A lone tryptophan, set on a β-strand with lysines nearby, marked the centre of the binding site on small ribosomal subunit protein bS6 from Aquificota. The binder was a 120-residue nanobody, numbered here sequentially rather than by an antibody scheme. All structures and outcomes were computed, not measured, and real binding may differ.

Target sequence: MRYYELVFVLKPTLTEEEISSKVESVQSLITSNGGEIYNFEKWGRKELAYPIQNFNSGYYFIINFKTENYELPSKLEYNLRLDEDVIRFLAFKTKPPKKEEVKEETSAEKVEAAE

Starting nanobody: QVQLQESGGGLVQPGGSLRLSCAASGSTDGISPMGWYRQDPGKGRELVALIGRYGTTLYAGSVKGRFTISRDNAKNTVYLEMSSLKPEDTAVYYCNARVQYDIYYSEDFWGQGTQVTVSS

Folding the sequences together gives this model.
């Protein structure tokens, strides 16, 4: 089992519907190829430290996933490199997340069991 | 409903160091990034640093290598260690937290700001 983080940035010119569709496509690529997503963060539109494809800003997203398919990060990067709406991306190996919810597990244990 | 309280600002000489803190209270579940922006009078807010739930950071180019952001999720607190401070770092520093409700809707919360002044 390996843990990964994907940071990707979408063109600022996309509509909210196009953004949602693209994010869902990226998430599906991960889950269809043996990835389990355990965190998703939408950071919103942020200024870039330098222009990318003549854009000065972009929509930032973070996806944390774990997988036994060690080819998944390479497949993910290959697909993102070809996507015209993705102006930046980086996938990298991470440490497993801290079990901060473990000390709350006594009260939240039933929620996980129901899943 | 997220409330943010900054602390740690002040006056320091060039080359000095400061540590800012920001504690979040209220409905802190779903906070995605936390971090700081800064603002000079008459200018817009400039991103300084952000940190995600699992420690991914984003820094403004002007502070990279000099500032370090960190996060204590147990305390819902974010810290900014500022070193090698320059006069151009003088600004009001605002804590920011973004709460994500779904893929379409999120909300930014702001602190009241803390003044950092770098002068001899």
């Amino acid at each position: 089992m390996r843990y990964y983080e994907l940071v990707f940035v979408l063109k600022p010119t996309l509509t909210e519907e196009e953004i949602s569709s693209k994010v869902e496509s990226v998430q599906s690529l991960i889950t269809s190829n043996g990835g389990e997503i355990y965190n998703f963060e939408k950071w919103g539109r942020k200024e870039l430290a330098y222009p990318i494809q003549n854009f000065n800003s972009g929509y930032y997203f973070i996806i944390n996933f774990k997988t036994e398919n060690y080819e998944l990060p390479s497949k993910l990067e290959y697909n993102l490199r070809l996507d015209e709406d993705v102006i930046r991306f980086l996938a990298f190996k991470t440490k497993p997340p801290k079990k901060e919810e473990v000390k709350e597990e006594t009260s939240a244990e039933k929620v996980e069991a129901a899943e | 409903q997220v409330q943010l309280q900054e602390s740690g600002g002040g006056l320091v000489q060039p080359g000095g160091s400061l540590r800012l803190s920001c504690a979040a209270s209220g409905s802190t579940d779903g906070i995605s990034p936390m971090g700081w922006y800064r603002q000079d009078p008459g200018k817009g807010r400039e991103l300084v640093a952000l940190i995600g739930r699992y420690g991914t950071t984003l820094y403004a180019g002007s502070v990279k290598g000099r500032f370090t952001i960190s996060r204590d999720n147990a305390k819902n607190t974010v810290y900014l260690e500022m070193s090698s401070l320059k006069p151009e770092d003088t600004a009001v520093y605002y804590c920011n937290a973004r709460v994500q409700y779904d893929i379409y809707y999120s909300e930014d919360f702001w602190g009241q700001g803390t003044q950092v002044t770098v002068s001899s």

Initially, binder Pro33, Leu50 and Leu58 gathered around target Trp43. The binder's CDR2 loop also reached target Tyr38, Asn39 and Glu41, while CDR3 hydrogen-bonded to the backbone of target Lys42 and touched a neighbouring helix.

The first trial, Q100N/S106T in CDR3, improved predicted affinity over the start. Binder Asn100 kept glutamine's hydrogen bond to the target Lys42 backbone but lost its packing, while Thr106 rested against Lys42, where serine had made no steady contact. Binder Arg98 exchanged packing on target Trp43 for a backbone hydrogen bond. Neither substitution could be credited alone, and both entered the incumbent, the best design so far.

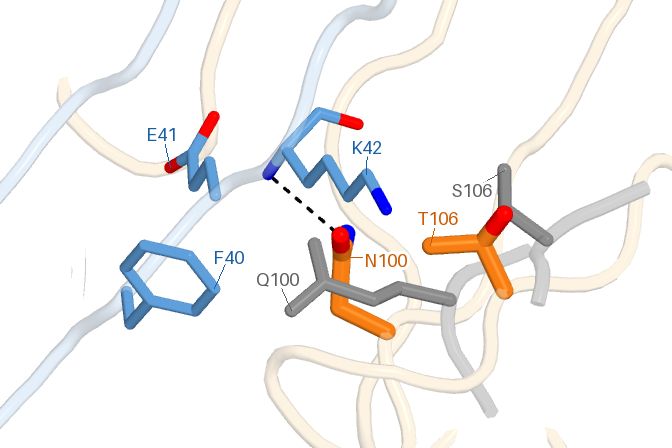
Q100N/S106T beside target Phe40, Glu41 and Lys42, with old side chains gray, new ones orange and target residues blue. Each close-up shows one of several predicted models, with close polar atoms joined by dashes; only those that persist from model to model count as bonds in the text.

The binder with Y54F/D102N was a comparable predicted hit to the incumbent, which stayed. In CDR2, Phe54 kept tyrosine's contacts with target Tyr38, Asn39, Asn64 and Pro97 and added Glu101. Binder position 102 had no steady partner either way.

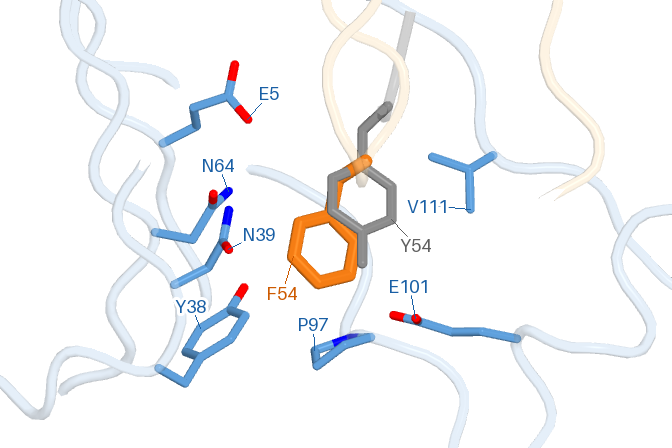
Y54F among target Tyr38, Asn39, Asn64, Pro97 and Glu101.

If tested, N100T was expected to come out ahead of the incumbent, and it was carried forward. Threonine preserved the hydrogen bond to the target Lys42 backbone and added packing on Phe40 and Glu41. Its branched side chain, offering both a hydroxyl and a methyl group, probably fitted this strand more closely.

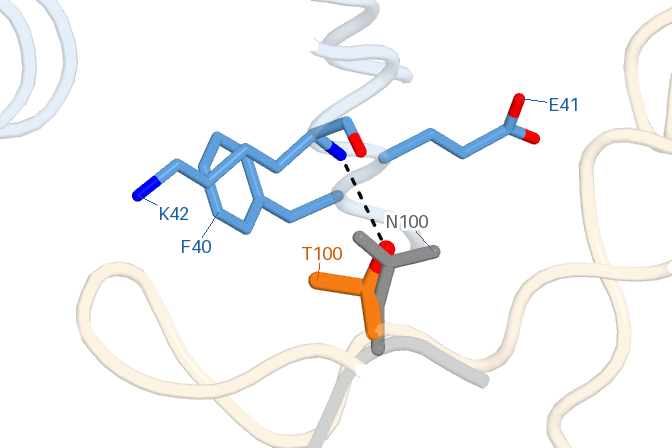
N100T beside target Phe40, Glu41 and Lys42.

For Y54E, the predicted outcome was a loss of affinity. Where tyrosine had lain against target Tyr38, Asn39, Asn64 and Pro97, glutamate only grazed Glu5, Asn64 and Pro97. Losing the ring's broad surface was a likely cause, perhaps compounded by bringing negative charge near Glu5.

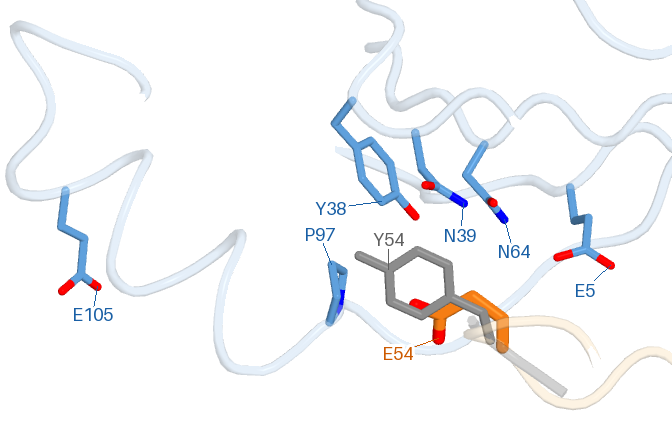
Y54E with target Glu5, Tyr38, Asn39, Asn64 and Pro97.

The modelled effect of Y54F alone on binding was neutral, so tyrosine stayed. Phenylalanine covered the same target residues, suggesting that the ring mattered and the hydroxyl was dispensable.

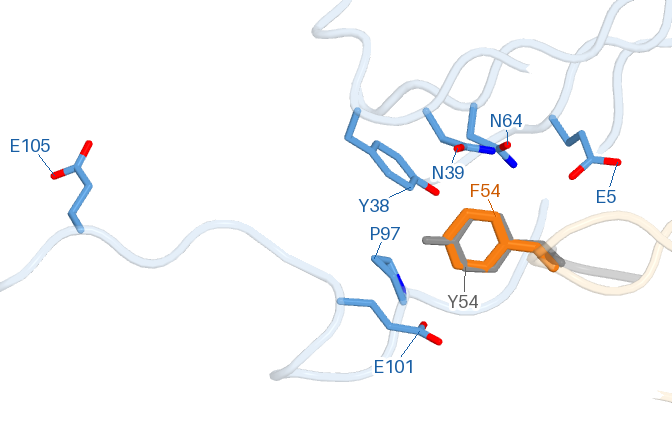
Y54F with target Tyr38, Asn39, Asn64 and Pro97.

For Y54R, the computed binding verdict was unfavorable. Arginine retained target Pro97, hydrogen-bonded to the Lys95 backbone and formed a salt bridge with Glu101, but left Tyr38, Asn39 and Asn64. Polar contacts must compete with water, and these apparently did not repay the lost aromatic packing.

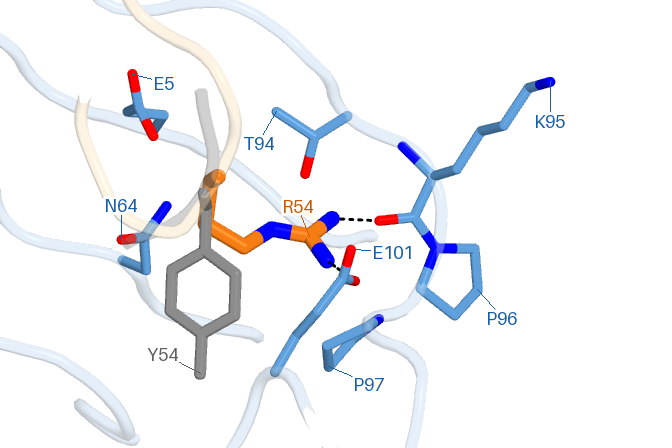
Y54R near target Lys95, Pro97 and Glu101.

With G52I in CDR2, predicted affinity fell far below the incumbent's. Glycine had lightly brushed target Glu41 and Trp43, and the variant could not be placed reliably. A residue with little contact can still matter, since there may be no room for a side chain.

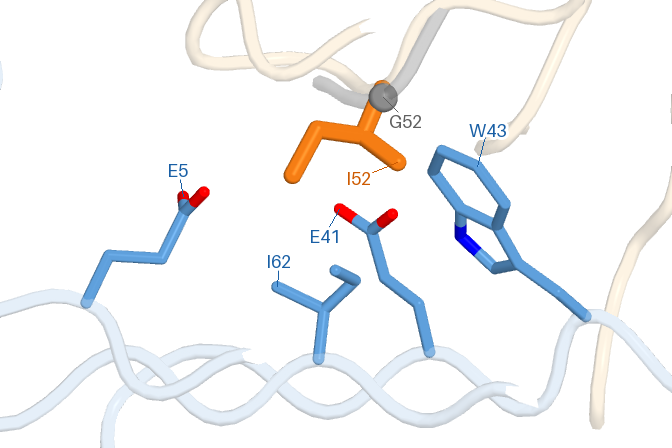
G52I overlaid on the earlier design's pose, with target Glu5, Glu41, Trp43 and Ile62.

The binder with T28N/L58N was a weaker predicted hit than the incumbent. Position 28 in CDR1 made no lasting contact before or after. In CDR2, Leu58 had spanned target Trp43, Lys46 and Tyr60, whereas asparagine met only Trp43, and the pose shifted. Lost hydrophobic coverage was the likelier cause, although the substitutions were not separated.

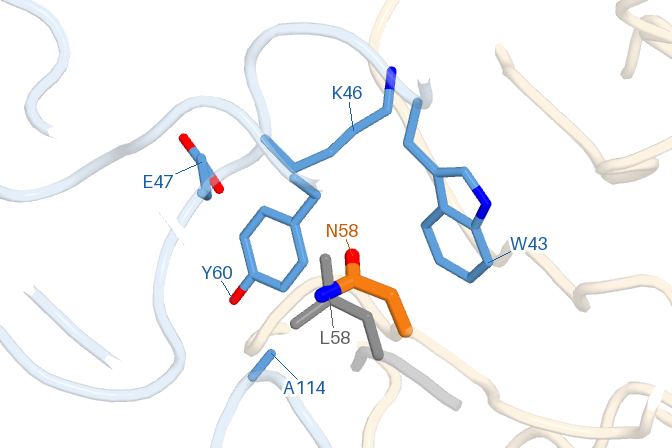
L58N beside target Trp43, Lys46 and Tyr60.

R98W/T106E was expected to finish far behind the incumbent. Binder Glu106 gained a salt bridge to target Lys42, but Trp98 lost arginine's hydrogen bonds to the backbone of Lys42 and Trp43. The nanobody moved, and its Leu58 and Thr100 came away from target Trp43 and Glu41, respectively. The new charge pair apparently could not compensate.

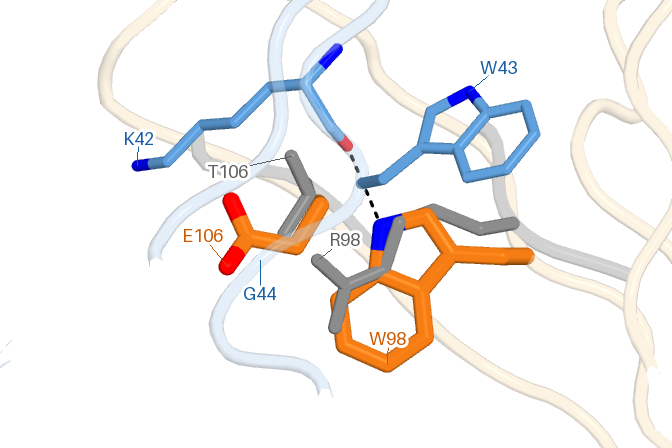
R98W/T106E with target Lys42, Trp43 and Gly44.

For R53K in CDR2, the prediction was no change in affinity, and arginine stayed. Both residues hydrogen-bonded to target Glu41 through their own backbone, which may explain why exchanging these basic side chains mattered little.

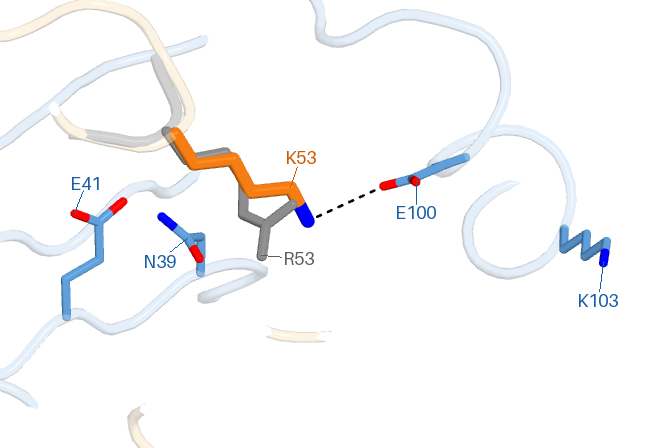
R53K near target Asn39, Glu41, Glu100 and Lys103.

The effect of R98E on modelled binding was a large reduction. Glutamate might have seemed a natural partner for the target's lysines, yet it scarcely reached Lys42 or Trp43. Unlike arginine, a carboxylate cannot donate hydrogen bonds to backbone carbonyls, and it may have been repelled by them.

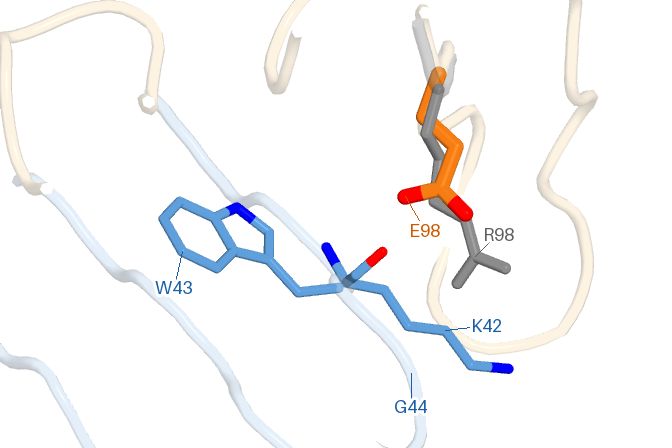
R98E beside target Lys42, Trp43 and Gly44.

On R98N, the predicted verdict was unfavorable. Asparagine only skimmed target Lys42, and the backbone hydrogen bonds again disappeared. Its amide can donate such bonds, but it was probably too short to deliver them here.

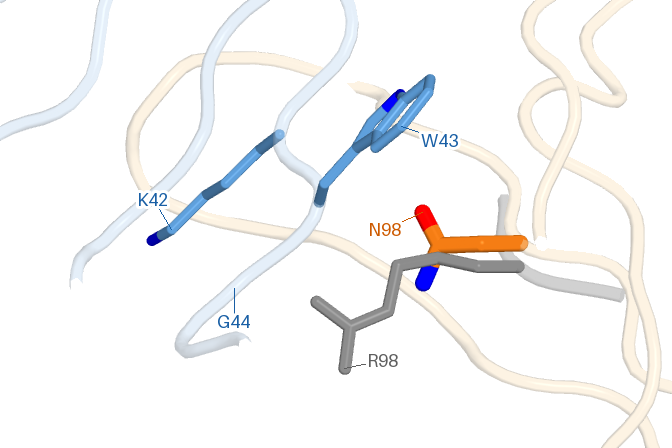
R98N beside target Lys42, Trp43 and Gly44.

With P33A in CDR1, predicted affinity improved, giving a new incumbent. Alanine sat against target Trp43 as proline had, while binder Leu50 and Thr56 lost contact with target Lys46 and Ile62, respectively. The contacts did not explain the gain.

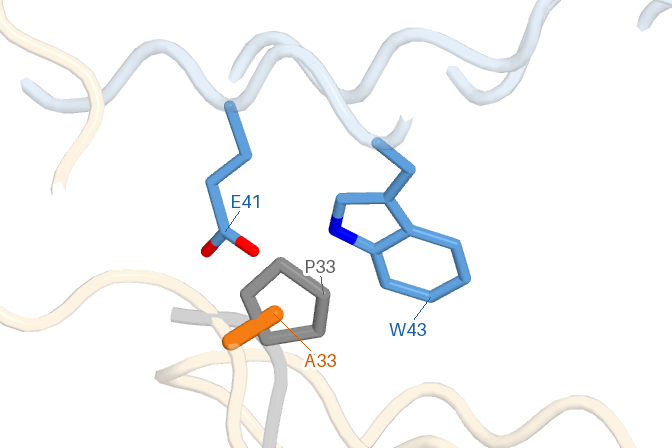
P33A with target Glu41 and Trp43.

The binder with Y54W/I103T was a far weaker predicted hit. Its Trp54 lost target Tyr38. In CDR3, Thr103 retained most of isoleucine's contacts but replaced packing on target Glu24 with a hydrogen bond. Binder Tyr104 lost its own bond to Glu24, as did binder Arg53 to target Asn39. Either the larger ring or the added polarity could have been responsible.

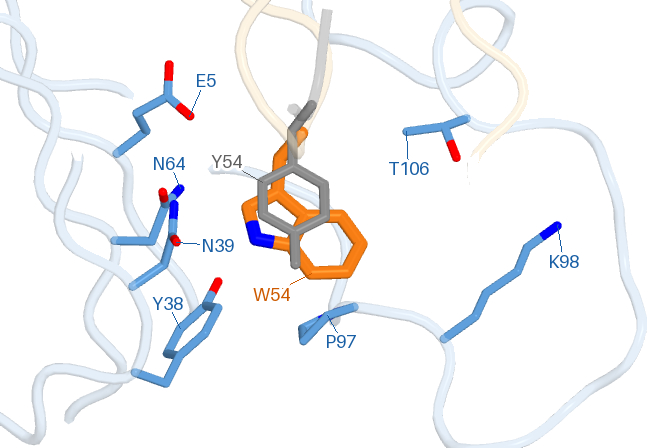
Y54W among target Tyr38, Asn39, Asn64 and Pro97.

If tested, G52N was expected to trail the incumbent by a wide margin. No dependable binding arrangement emerged. With polar and hydrophobic replacements faring alike, the likely constraint was the space beside target Glu41 and Trp43, or a backbone shape that favored glycine.

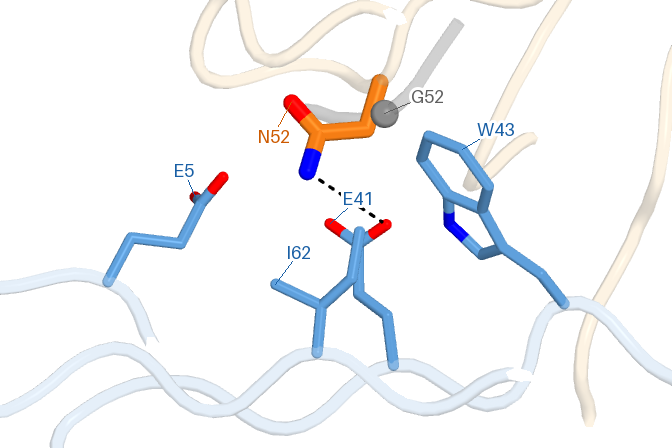
G52N with target Glu5, Glu41, Trp43 and Ile62.

For S32K/I103V, the predicted outcome was a large loss of affinity. Binder Ser32 had rested on target Glu41, and binder Ile103 on target Ser20, Val23, Glu24 and Phe40. The variant's placement was too uncertain to tell whether lysine's bulk or valine's shorter reach was at fault.

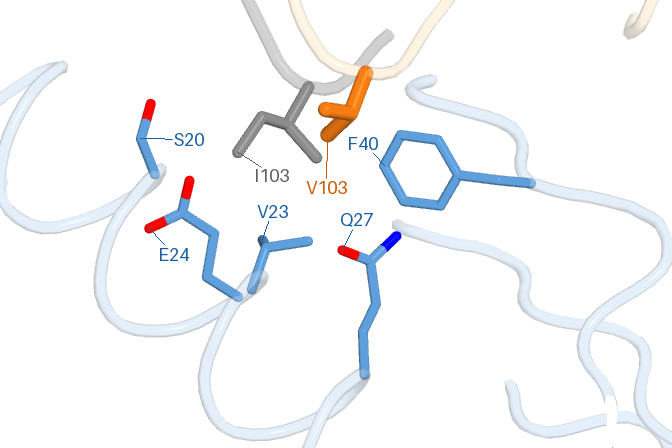
I103V overlaid on the earlier design's pose, with target Ser20, Val23, Glu24, Gln27 and Phe40.

The effect of L58A/Y104G on computed binding was a steep reduction. Binder Ala58 hardly reached target Trp43 and lost Lys46 and Tyr60, while binder Gly104 gave up packing on target Ser20 and the hydrogen bond to Glu24. The pose shifted, and new contacts elsewhere apparently did not make up for trimming both side chains.

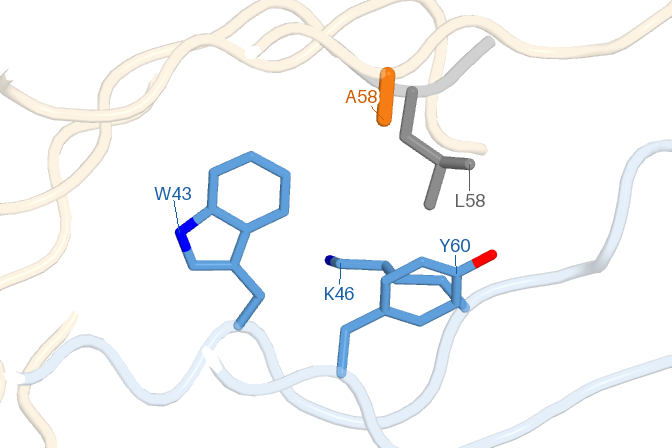
L58A beside target Trp43, Lys46 and Tyr60.

For D29L/S32N in CDR1, the predicted binding verdict was neutral, and the incumbent stood. Binder Leu29 brushed target Val102, where aspartate had had no steady partner. Binder Asn32 kept serine's contact with target Glu41 and hydrogen-bonded to Asn39. As the pose shifted, binder Arg53 traded its bond to Asn39 for a salt bridge with target Glu101, so gains and losses may have cancelled.

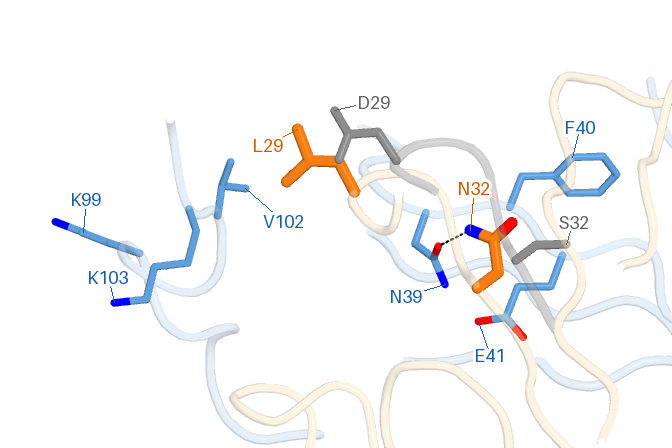
D29L/S32N near target Asn39, Glu41 and Val102.

The best design overall carried P33A/Q100T/S106T. It was predicted to bind far better than the start, with a confidently modelled interface.

Final nanobody: QVQLQESGGGLVQPGGSLRLSCAASGSTDGISAMGWYRQDPGKGRELVALIGRYGTTLYAGSVKGRFTISRDNAKNTVYLEMSSLKPEDTAVYYCNARVTYDIYYTEDFWGQGTQVTVSS

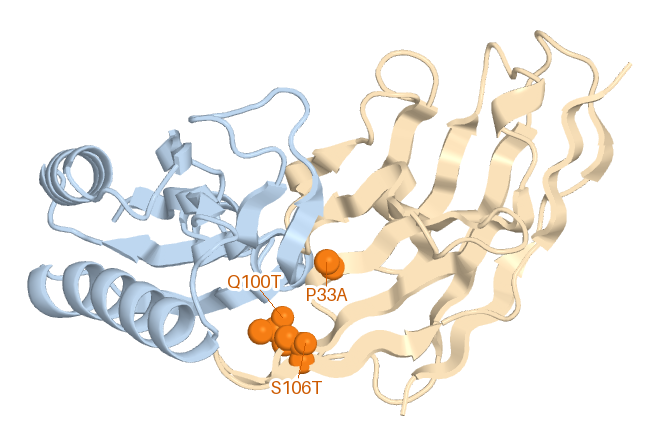
The final complex, with the target pale blue, the binder pale orange and side chains differing from the start as orange spheres.

Taken together, the predictions favored a binder that surrounded target Trp43 with nonpolar side chains, here Ala33, Leu50 and Leu58, and hydrogen-bonded to the target backbone at Lys42 and Trp43. That backbone was best served by a long donor, binder Arg98, and a compact polar residue that also packed, Thr100, with Thr106 alongside. In CDR2, they favored glycine at 52 and tyrosine or phenylalanine at 54. Binder Ile103 and Tyr104 covered the target helix, although the evidence for them, as for Leu58 and Thr106, came only from paired substitutions.

The predictions argued against adding a side chain at binder position 52, placing a charge at 54 or replacing Arg98, and more tentatively against shrinking 58, 103 or 104. New salt bridges brought no predicted advantage when they came at the expense of aromatic packing or backbone hydrogen bonds.